The site on this TfoX N-terminal domain-containing protein from Acidobacteriota poses a mixed chemical problem. Its strands and loops present aliphatic and aromatic side chains alongside lysines, arginines and glutamates, so a binder has to cover a greasy surface while accommodating the neighboring charges.

Target sequence: MLELTPQQVRVVEKLVEHGFQVVAFPLYASRVGVCKGECAALLEPVPGGGMRVLGEAFFLVAGNPSVRVKRGGRQVFVWKKEEVPVTPERERALAEFALELSAHLLAHA

Starting design, a minibinder of 77 residues: MTEREELERLRNRLKDKILALQMVAAAFDGIDPDSDYRWEDPDDGIAFSGGDEAYDRLMSRLERALRDARRRLAALA

The two are predicted to dock like this:
């Protein structure tokens, strides 16, 4: 169970107010996950502060955290045997998700 | 920027790289390890191509670096 300060709880509550969903990803159950649409990220508490993104935002493939890889001459988001192509639309969605998330984390730090 | 702030940024960067590598390992669990998939760590200049030995070597390096960064931060407290 995560132990968050009131400040850190408020950060997560503000994210929910702005359309993010809180998710517990099984492989990363000790982290607070957040998602919007097909994009997600893991958050960790900053001692004495708010929350930060651990790593980078990632695309969800069949509801699971995926990685971007090259496969031949193309890029795909992969989770196990599932993959979807990296498209300009998906890259834009990821970039917009990451920027929006970062803005909220900075504003409430 | 202080030495403490520099070490905190390094620690966070190492945590980020460790997570990224863990996500690669999880994503490849269902993929043929002999396949043509590639993951490259652009910060280290090391190409990682799905093999368990390459993963173990890189993960060990990152974990040692993280322990060292944490030790250095503790010494400044």
């Amino acid at each position: 169970m995560l132990e968050l300060t009131p400040q850190q709880v408020r950060v997560v509550e503000k994210l929910v107010e702005h359309g993010f969903q809180v998710v517990a990803f099984p492989l990363y159950a000790s982290r607070v996950g957040v998602c919007k649409g097909e994009c997600a990220a893991l958050l960790e508490p900053v001692p004495g502060g708010g929350m930060r993104v651990l790593g980078e935002a990632f695309f969800l493939v069949a509801g699971n955290p995926s990685v971007r890889v090259k496969r031949g001459g193309r890029q795909v988001f992969v989770w196990k045997k599932e993959e979807v192509p990296v498209t300009p639309e998906r890259e834009r969605a990821l970039a917009e998700f990451a920027l929006e998330l970062s803005a909220h984390l900075l504003a409430h730090a | 920027m202080t030495e403490r702030e520099e070490l905190e940024r390094l620690r966070n960067r190492l945590k980020d790289k460790i997570l990224a590598l863990q996500m690669v390992a999880a994503a490849f669990d269902g993929i043929d390890p002999d396949s043509d998939y590639r993951w490259e760590d652009p910060d280290d200049g090391i190409a990682f191509s799905g093999g368990d030995e390459a993963y173990d070597r890189l993960m060990s390096r990152l974990e040692r670096a993280l322990r060292d960064a944490r030790r250095r931060l503790a010494a400044l407290a």

Every structure and binding effect described here is inferred by computation, and none has been measured.

The starting binder works mainly through its first helix. Its Asn12, Lys15 and Asp16 meet target Glu44, Arg52 and Gly55, while its Leu19, Met23, Ala26, Ala27 and Phe28 lie along a hydrophobic stretch. In the following loop, binder Asp29 pairs with target Lys80. Each step mutates the best design so far, called the parent.

Step 1, p.Lys15Tyr + p.Ala27Tyr, sends computed binding sharply down. In the parent, Lys15 forms a salt bridge with target Glu44, and Ala27 sits against target Val67 and Trp79 with a backbone hydrogen bond to Lys80. The variant cannot be placed reliably, so lost charge pairing and crowding at position 27 are only possible explanations.

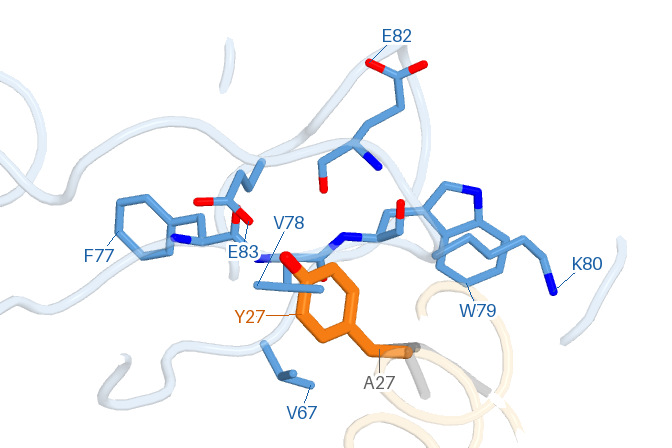
The p.Ala27Tyr variant is laid onto the parent's pose near target Val67, Trp79 and Lys80, with the old side chain gray, the new one orange and target residues blue. Only one of the repeated predictions is pictured each time, with dashes for its possible hydrogen bonds; the discussion ignores those that don't recur across predictions.

Step 2, p.Ala27Val + p.Tyr37Asn, underperforms the parent in silico. Valine keeps the alanine's contacts and adds target Ser66 and Val78, whereas asparagine gives up the tyrosine's packing against target Val69. The missing ring may cost more than the valine adds, or the valine may itself be a tight fit.

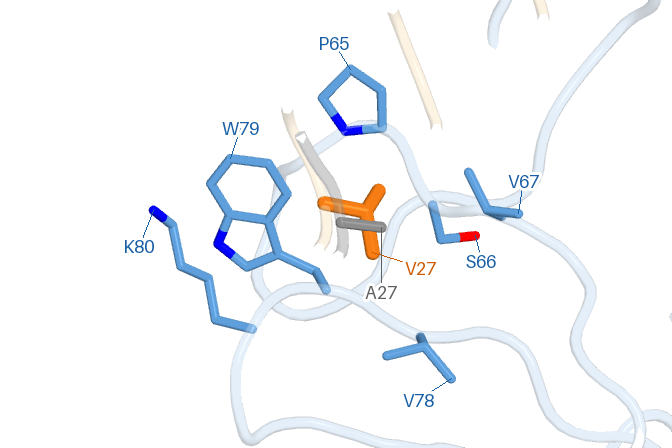
The p.Ala27Val mutation is shown with target Ser66, Val67, Val78, Trp79 and Lys80.

Step 3 introduces p.Lys15Arg + p.Trp39Tyr, and computed binding goes down. Arginine preserves the salt bridge to target Glu44 but brings its positive charge near target Arg31, a plausible source of repulsion. Binder position 39 also changes partners, from grazing target Arg68 to resting on Gly55 and Glu56.

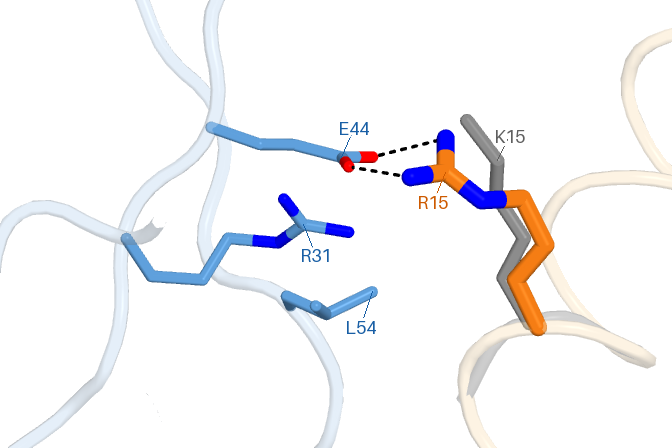
Target Arg31, Glu44 and Leu54 appear around p.Lys15Arg.

Step 4, p.Phe28Trp + p.Arg38Ile, leaves computed binding essentially unchanged. Tryptophan lies on target Val69 as phenylalanine does. Binder Ile38 gains a backbone hydrogen bond to target Lys70, where arginine has no lasting contact; binder Trp39 settles on target Val69, and binder Glu40 pairs with that same lysine. These extra contacts bring no net benefit, and the starting design remains the parent.

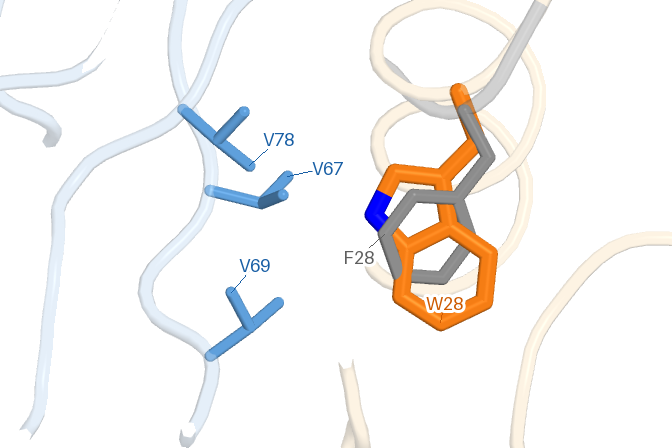
The p.Phe28Trp mutation is drawn beside target Val67, Val69 and Val78.

Step 5 combines p.Ala26Lys + p.Ala27Tyr and underperforms by a wide margin in silico. Both parent alanines rest on target Trp79, and their replacement leaves no trustworthy model of the complex. Tyr27 is shared with step 1, which suggests that a ring does not fit there, although neither step tests it alone.

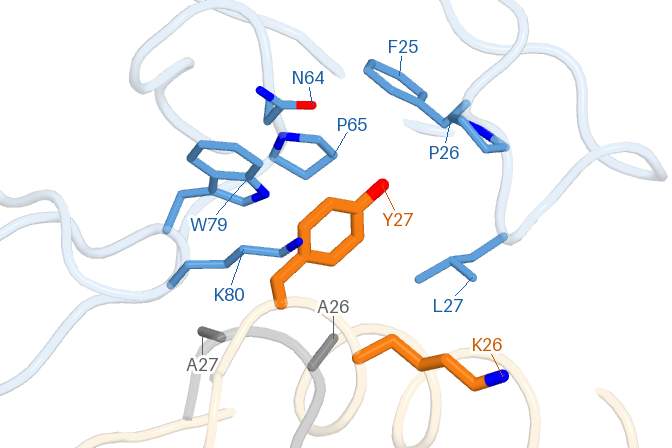
The p.Ala26Lys + p.Ala27Tyr pair is shown with target Pro26, Leu27, Pro65, Trp79 and Lys80.

With p.Arg38Ile + p.Asp43Glu in step 6, computed binding goes up. Ile38, in the binder's first strand, again hydrogen-bonds to the backbone of target Lys70, while position 43 makes no stable target contact with either acid. Isoleucine's preference for extended backbones may help the strands pair. However, step 4 contains the same isoleucine without a gain, so credit stays with the combination. Both mutations enter the new parent.

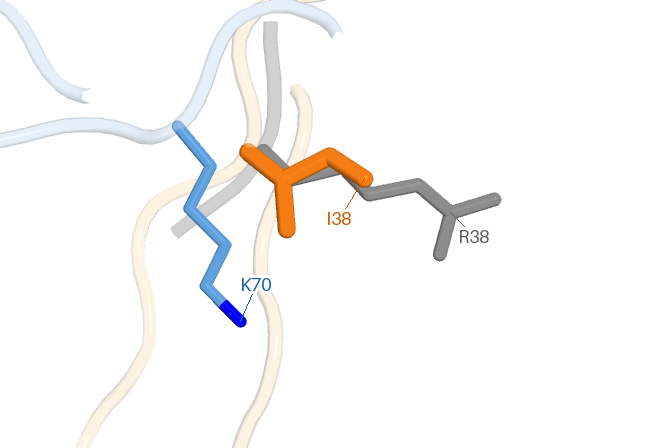
The p.Arg38Ile mutation appears next to target Lys70.

In step 7, p.Lys15Asn + p.Val24Tyr underperforms this parent in silico. Asparagine touches target Leu54 but cannot replace the salt bridge to Glu44. Tyrosine only brushes target Val67 and Val69, whereas the smaller valine packs against Val67. The backbone bond from binder Ile38 to target Lys70 also disappears, and new packing by binder Met23 and Phe28 apparently fails to compensate.

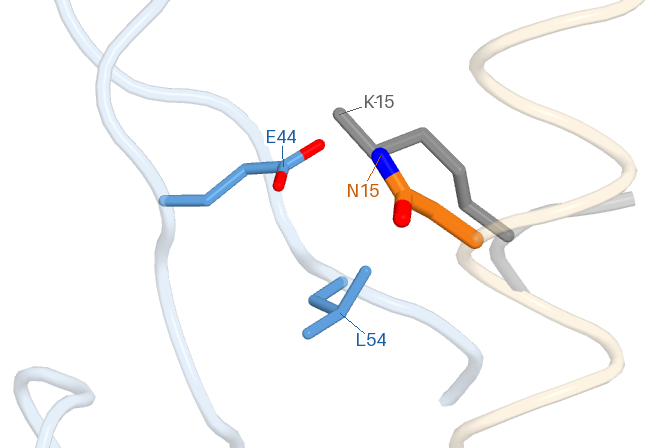
Target Glu44 and Leu54 are drawn with p.Lys15Asn.

Step 8 makes p.Leu19Asp + p.Ile38Val, and computed binding drops steeply. Binder Leu19 nestles among target Tyr28, Leu42 and Leu54, of which aspartate retains only Leu54. A carboxylate is costly to strip of water, and this hydrophobic patch probably offers little in return. Binder Val38 also lacks the backbone bond to target Lys70, so the loss may have two sources.

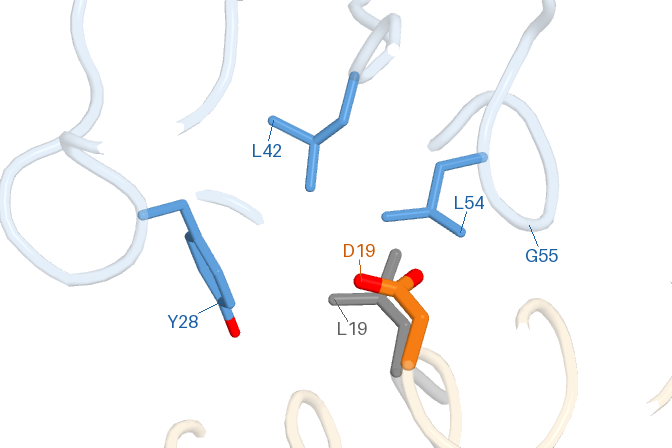
The p.Leu19Asp mutation is shown among target Tyr28, Leu42, Leu54 and Gly55.

Step 9, p.Ala27Ile + p.Trp39Tyr, underperforms severely in silico. Isoleucine reaches additional target residues, Ser66 and Val78, but loses the backbone hydrogen bond to Lys80, and binder Asp29 loses its salt bridge to that lysine. Position 39 stays marginal with either ring. The bulkier residue at 27 may prop the end of the helix away from the target loop.

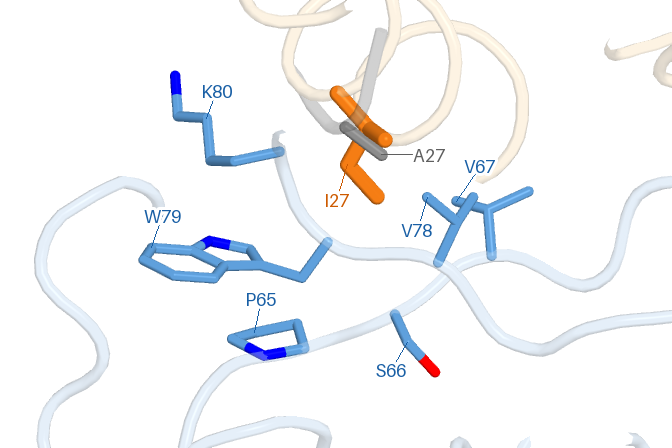
Target Ser66, Val67, Val78, Trp79 and Lys80 surround p.Ala27Ile.

For p.Ala27Ile + p.Ile31Trp in step 10, computed binding goes down. The same two polar links to target Lys80 vanish, reinforcing the suspicion about Ile27. In addition, binder Trp31 does not reproduce the isoleucine's packing on that lysine, and binder Ala26 comes off target Trp79.

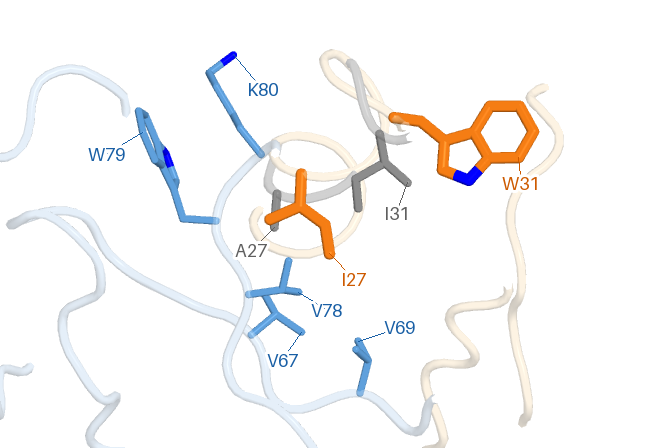
The p.Ala27Ile + p.Ile31Trp pair appears with target Val67, Val69, Val78, Trp79 and Lys80.

Step 11 brings p.Met23Leu + p.Glu40Arg and a large fall in computed binding. Methionine reaches target Tyr28 and Phe58, whereas the branched leucine contacts Pro65, Val67 and Trp79 instead. The charge reversal at binder position 40 removes both packing and a salt bridge with target Lys70. Binder Tyr37 also loses its hold on target Arg71, Val78 and Glu83, so the disturbance seems to involve two regions of the interface.

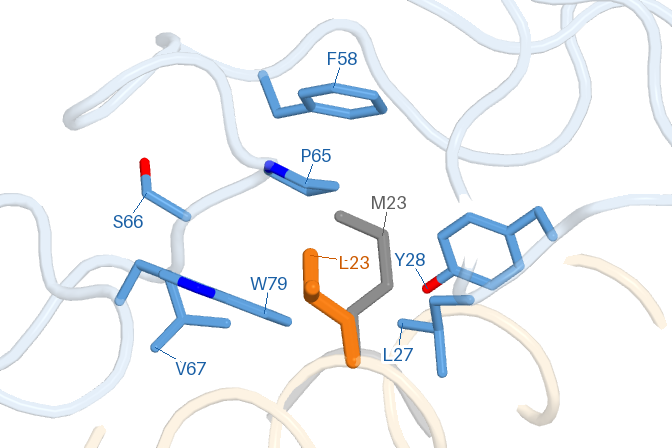
The p.Met23Leu mutation is drawn with target Tyr28, Phe58, Pro65, Val67 and Trp79.

At step 12, p.Asp16Trp + p.Ala27Glu greatly underperforms in silico. The parent's Asp16 forms a salt bridge with target Arg52 and a hydrogen bond to the backbone of Gly55. Tryptophan removes that carboxylate, while glutamate puts a charge where alanine meets hydrophobic side chains. Either could be responsible, but no dependable bound arrangement emerges to inspect.

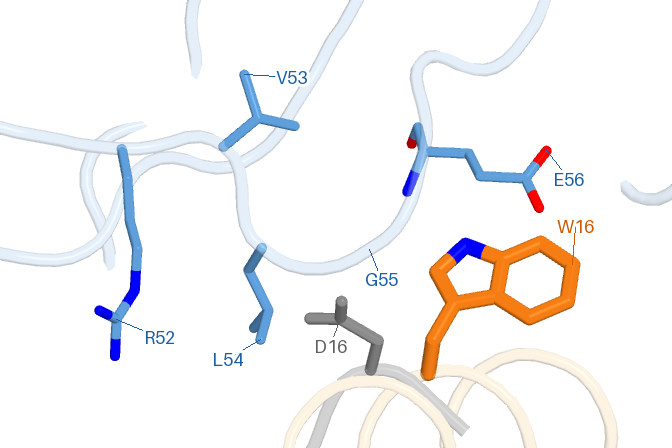
Target Arg52, Leu54, Gly55 and Glu56 are shown near p.Asp16Trp.

Step 13, p.Lys15Arg + p.Glu40Gln, takes computed binding down. Binder Arg15 keeps the bridge to target Glu44 and, like the parent's lysine, lies near target Arg52, but it again approaches Arg31 as well. Neutral Gln40 lets go of target Lys70, and the backbone bond from binder Ile38 goes too. Together with step 11, this suggests that the acid helps hold the binder strand in place.

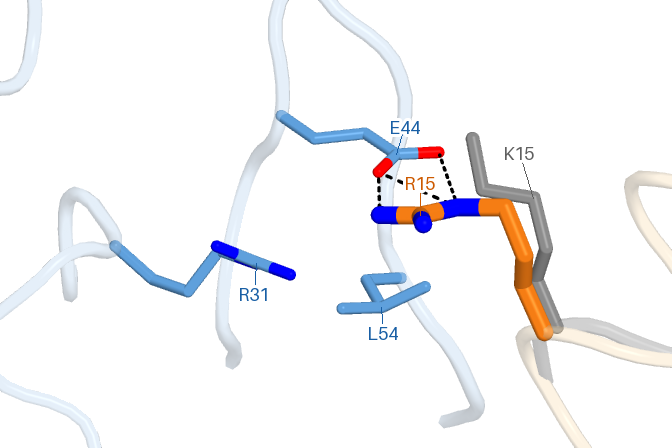
The p.Lys15Arg mutation is shown beside target Arg31, Glu44 and Leu54.

Step 14 pairs p.Asp16Leu + p.Tyr37Gln, and computed binding goes far down. Leucine trades the aspartate's polar links to target Arg52 and Gly55 for contact with Leu54. Glutamine finds no steady partner, whereas the parent's Tyr37 lies against target Val69, Arg71 and Val78 and hydrogen-bonds to Glu83. Two separate anchors appear to be lost at once.

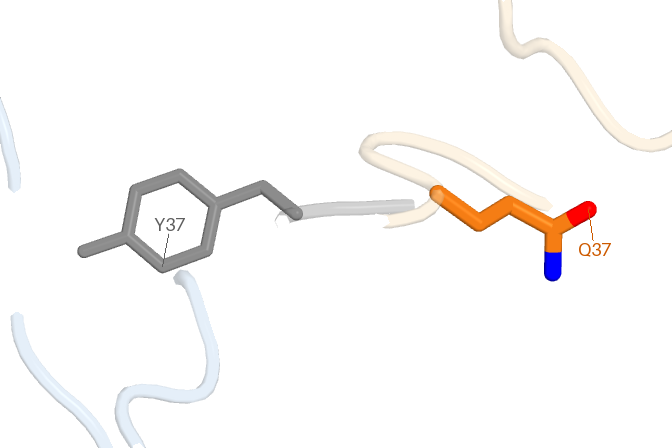
The p.Tyr37Gln mutation is shown with the parent laid onto the variant's pose and no target residue near enough to draw.

In step 15, p.Lys15Tyr + p.Ala26Trp underperforms heavily in silico. Tyrosine replaces the salt bridge to target Glu44 with a hydrogen bond to Arg31 and contact with Leu54. Tryptophan keeps the alanine's partners and adds target Pro26 and Leu27. Meanwhile, binder Leu19 loses its packing on target Tyr28 and Leu42, despite a new backbone hydrogen bond to that tyrosine. The large rings may shift the helix off its hydrophobic seat.

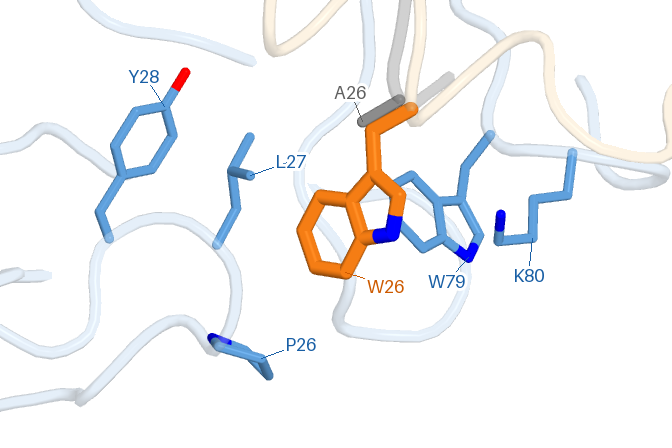
Target Pro26, Leu27, Tyr28, Trp79 and Lys80 frame p.Ala26Trp.

Step 16 tests p.Met23Phe + p.Asp29Glu, and computed binding declines. Phenylalanine retains target Tyr28 and Phe58 and adds Leu42 and Pro65. Glutamate keeps the salt bridge to target Lys80, but the backbone hydrogen bond from position 29 is gone. That loss or the rigidity of the ring could matter; the contacts do not settle which.

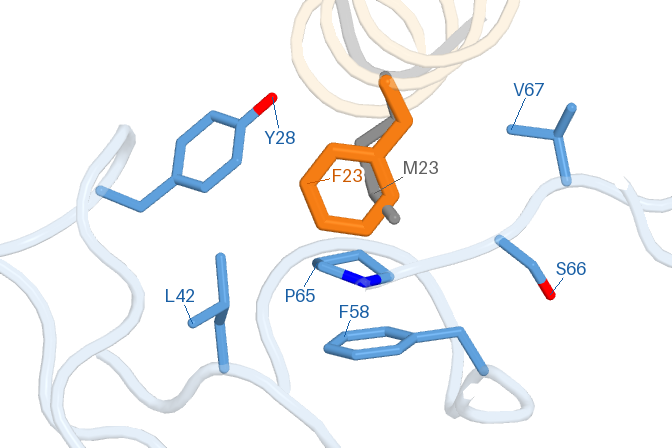
The p.Met23Phe mutation appears among target Tyr28, Leu42, Phe58 and Pro65.

Step 17, p.Ile38Leu + p.Gly50Val, outperforms the parent in silico. Leucine keeps the backbone bond to target Lys70, which therefore does not require isoleucine, and loop position 50 has no persistent target contact before or after. Target Val67 gains packing from binder Trp39 and loses it from binder Val24. These small shifts do not clearly explain the gain, though valine might stiffen the loop. Both mutations are carried forward.

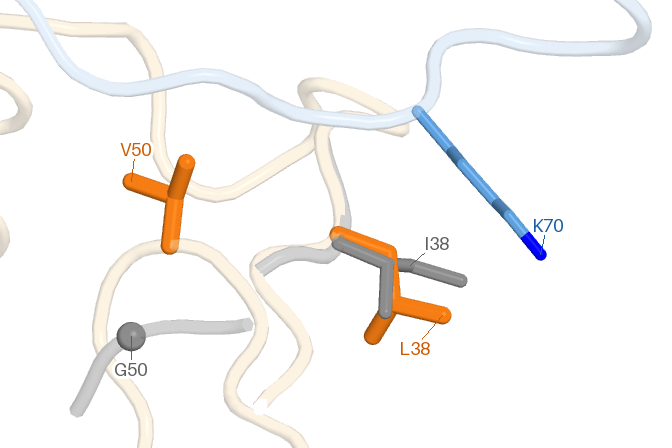
The p.Ile38Leu + p.Gly50Val pair is drawn with target Lys70.

With p.Met23Phe + p.Asp36Tyr in step 18, computed binding goes down from the updated parent. Phenylalanine makes the same broader contacts as in step 16, again without an overall benefit. Tyrosine merely skims target Arg71, with which aspartate forms a salt bridge. Binder Tyr37, Leu38 and Trp39 also shed contacts, suggesting a loosened segment that gains at binder Phe28 and Asp29 do not offset.

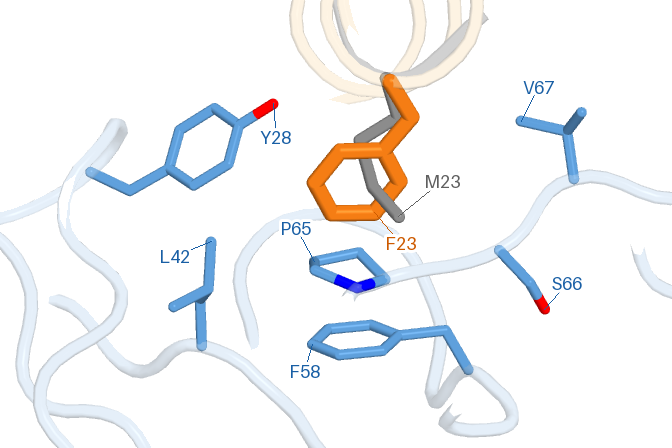
Target Tyr28, Leu42, Phe58 and Pro65 are shown around p.Met23Phe.

The best design overall comes from step 17 and outperforms the start in silico. Relative to the start, it carries p.Arg38Leu + p.Asp43Glu + p.Gly50Val, and its interface is predicted with confidence.

Final sequence: MTEREELERLRNRLKDKILALQMVAAAFDGIDPDSDYLWEDPEDGIAFSVGDEAYDRLMSRLERALRDARRRLAALA

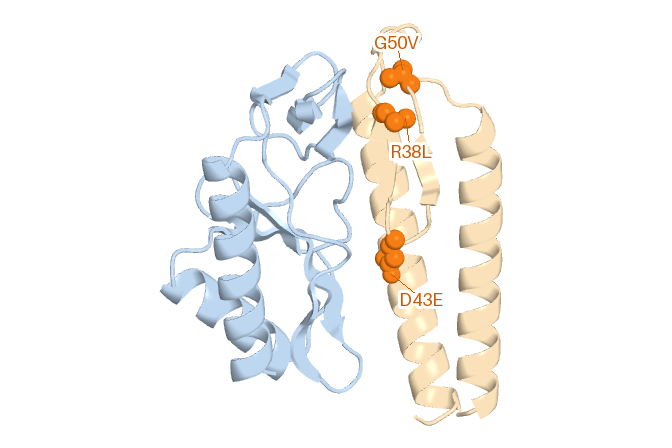
The whole final complex is shown with the target pale blue, the binder pale orange and the side chains that differ from the start as orange spheres.

Against this target, the predictions favor a helix with closely fitted hydrophobic residues between charged anchors, although paired mutations make each individual preference an inference. Binder Leu19 covers target Tyr28, Leu42 and Leu54, and a flexible methionine at 23 reaches target Tyr28 and Phe58. Alanines at 26 and 27 let the helix lie close to target Trp79 and hydrogen-bond through its backbone to Lys80. The favored anchors are lysine at 15 for target Glu44, aspartate at 16 for target Arg52 and Gly55, and aspartate at 29 for target Lys80.

Beyond the helix, the predictions favor acids at binder positions 36 and 40, facing target Arg71 and Lys70. Between them, tyrosine at 37 supplies both packing and a hydrogen bond to target Glu83, leucine or isoleucine at 38 pairs through its backbone with target Lys70, and tryptophan at 39 covers target Val67 and Val69. The predictions argue against enlarging the two alanines, putting charge into the hydrophobic patch, or giving up salt bridges and backbone hydrogen bonds for side chains that simply touch more of the target.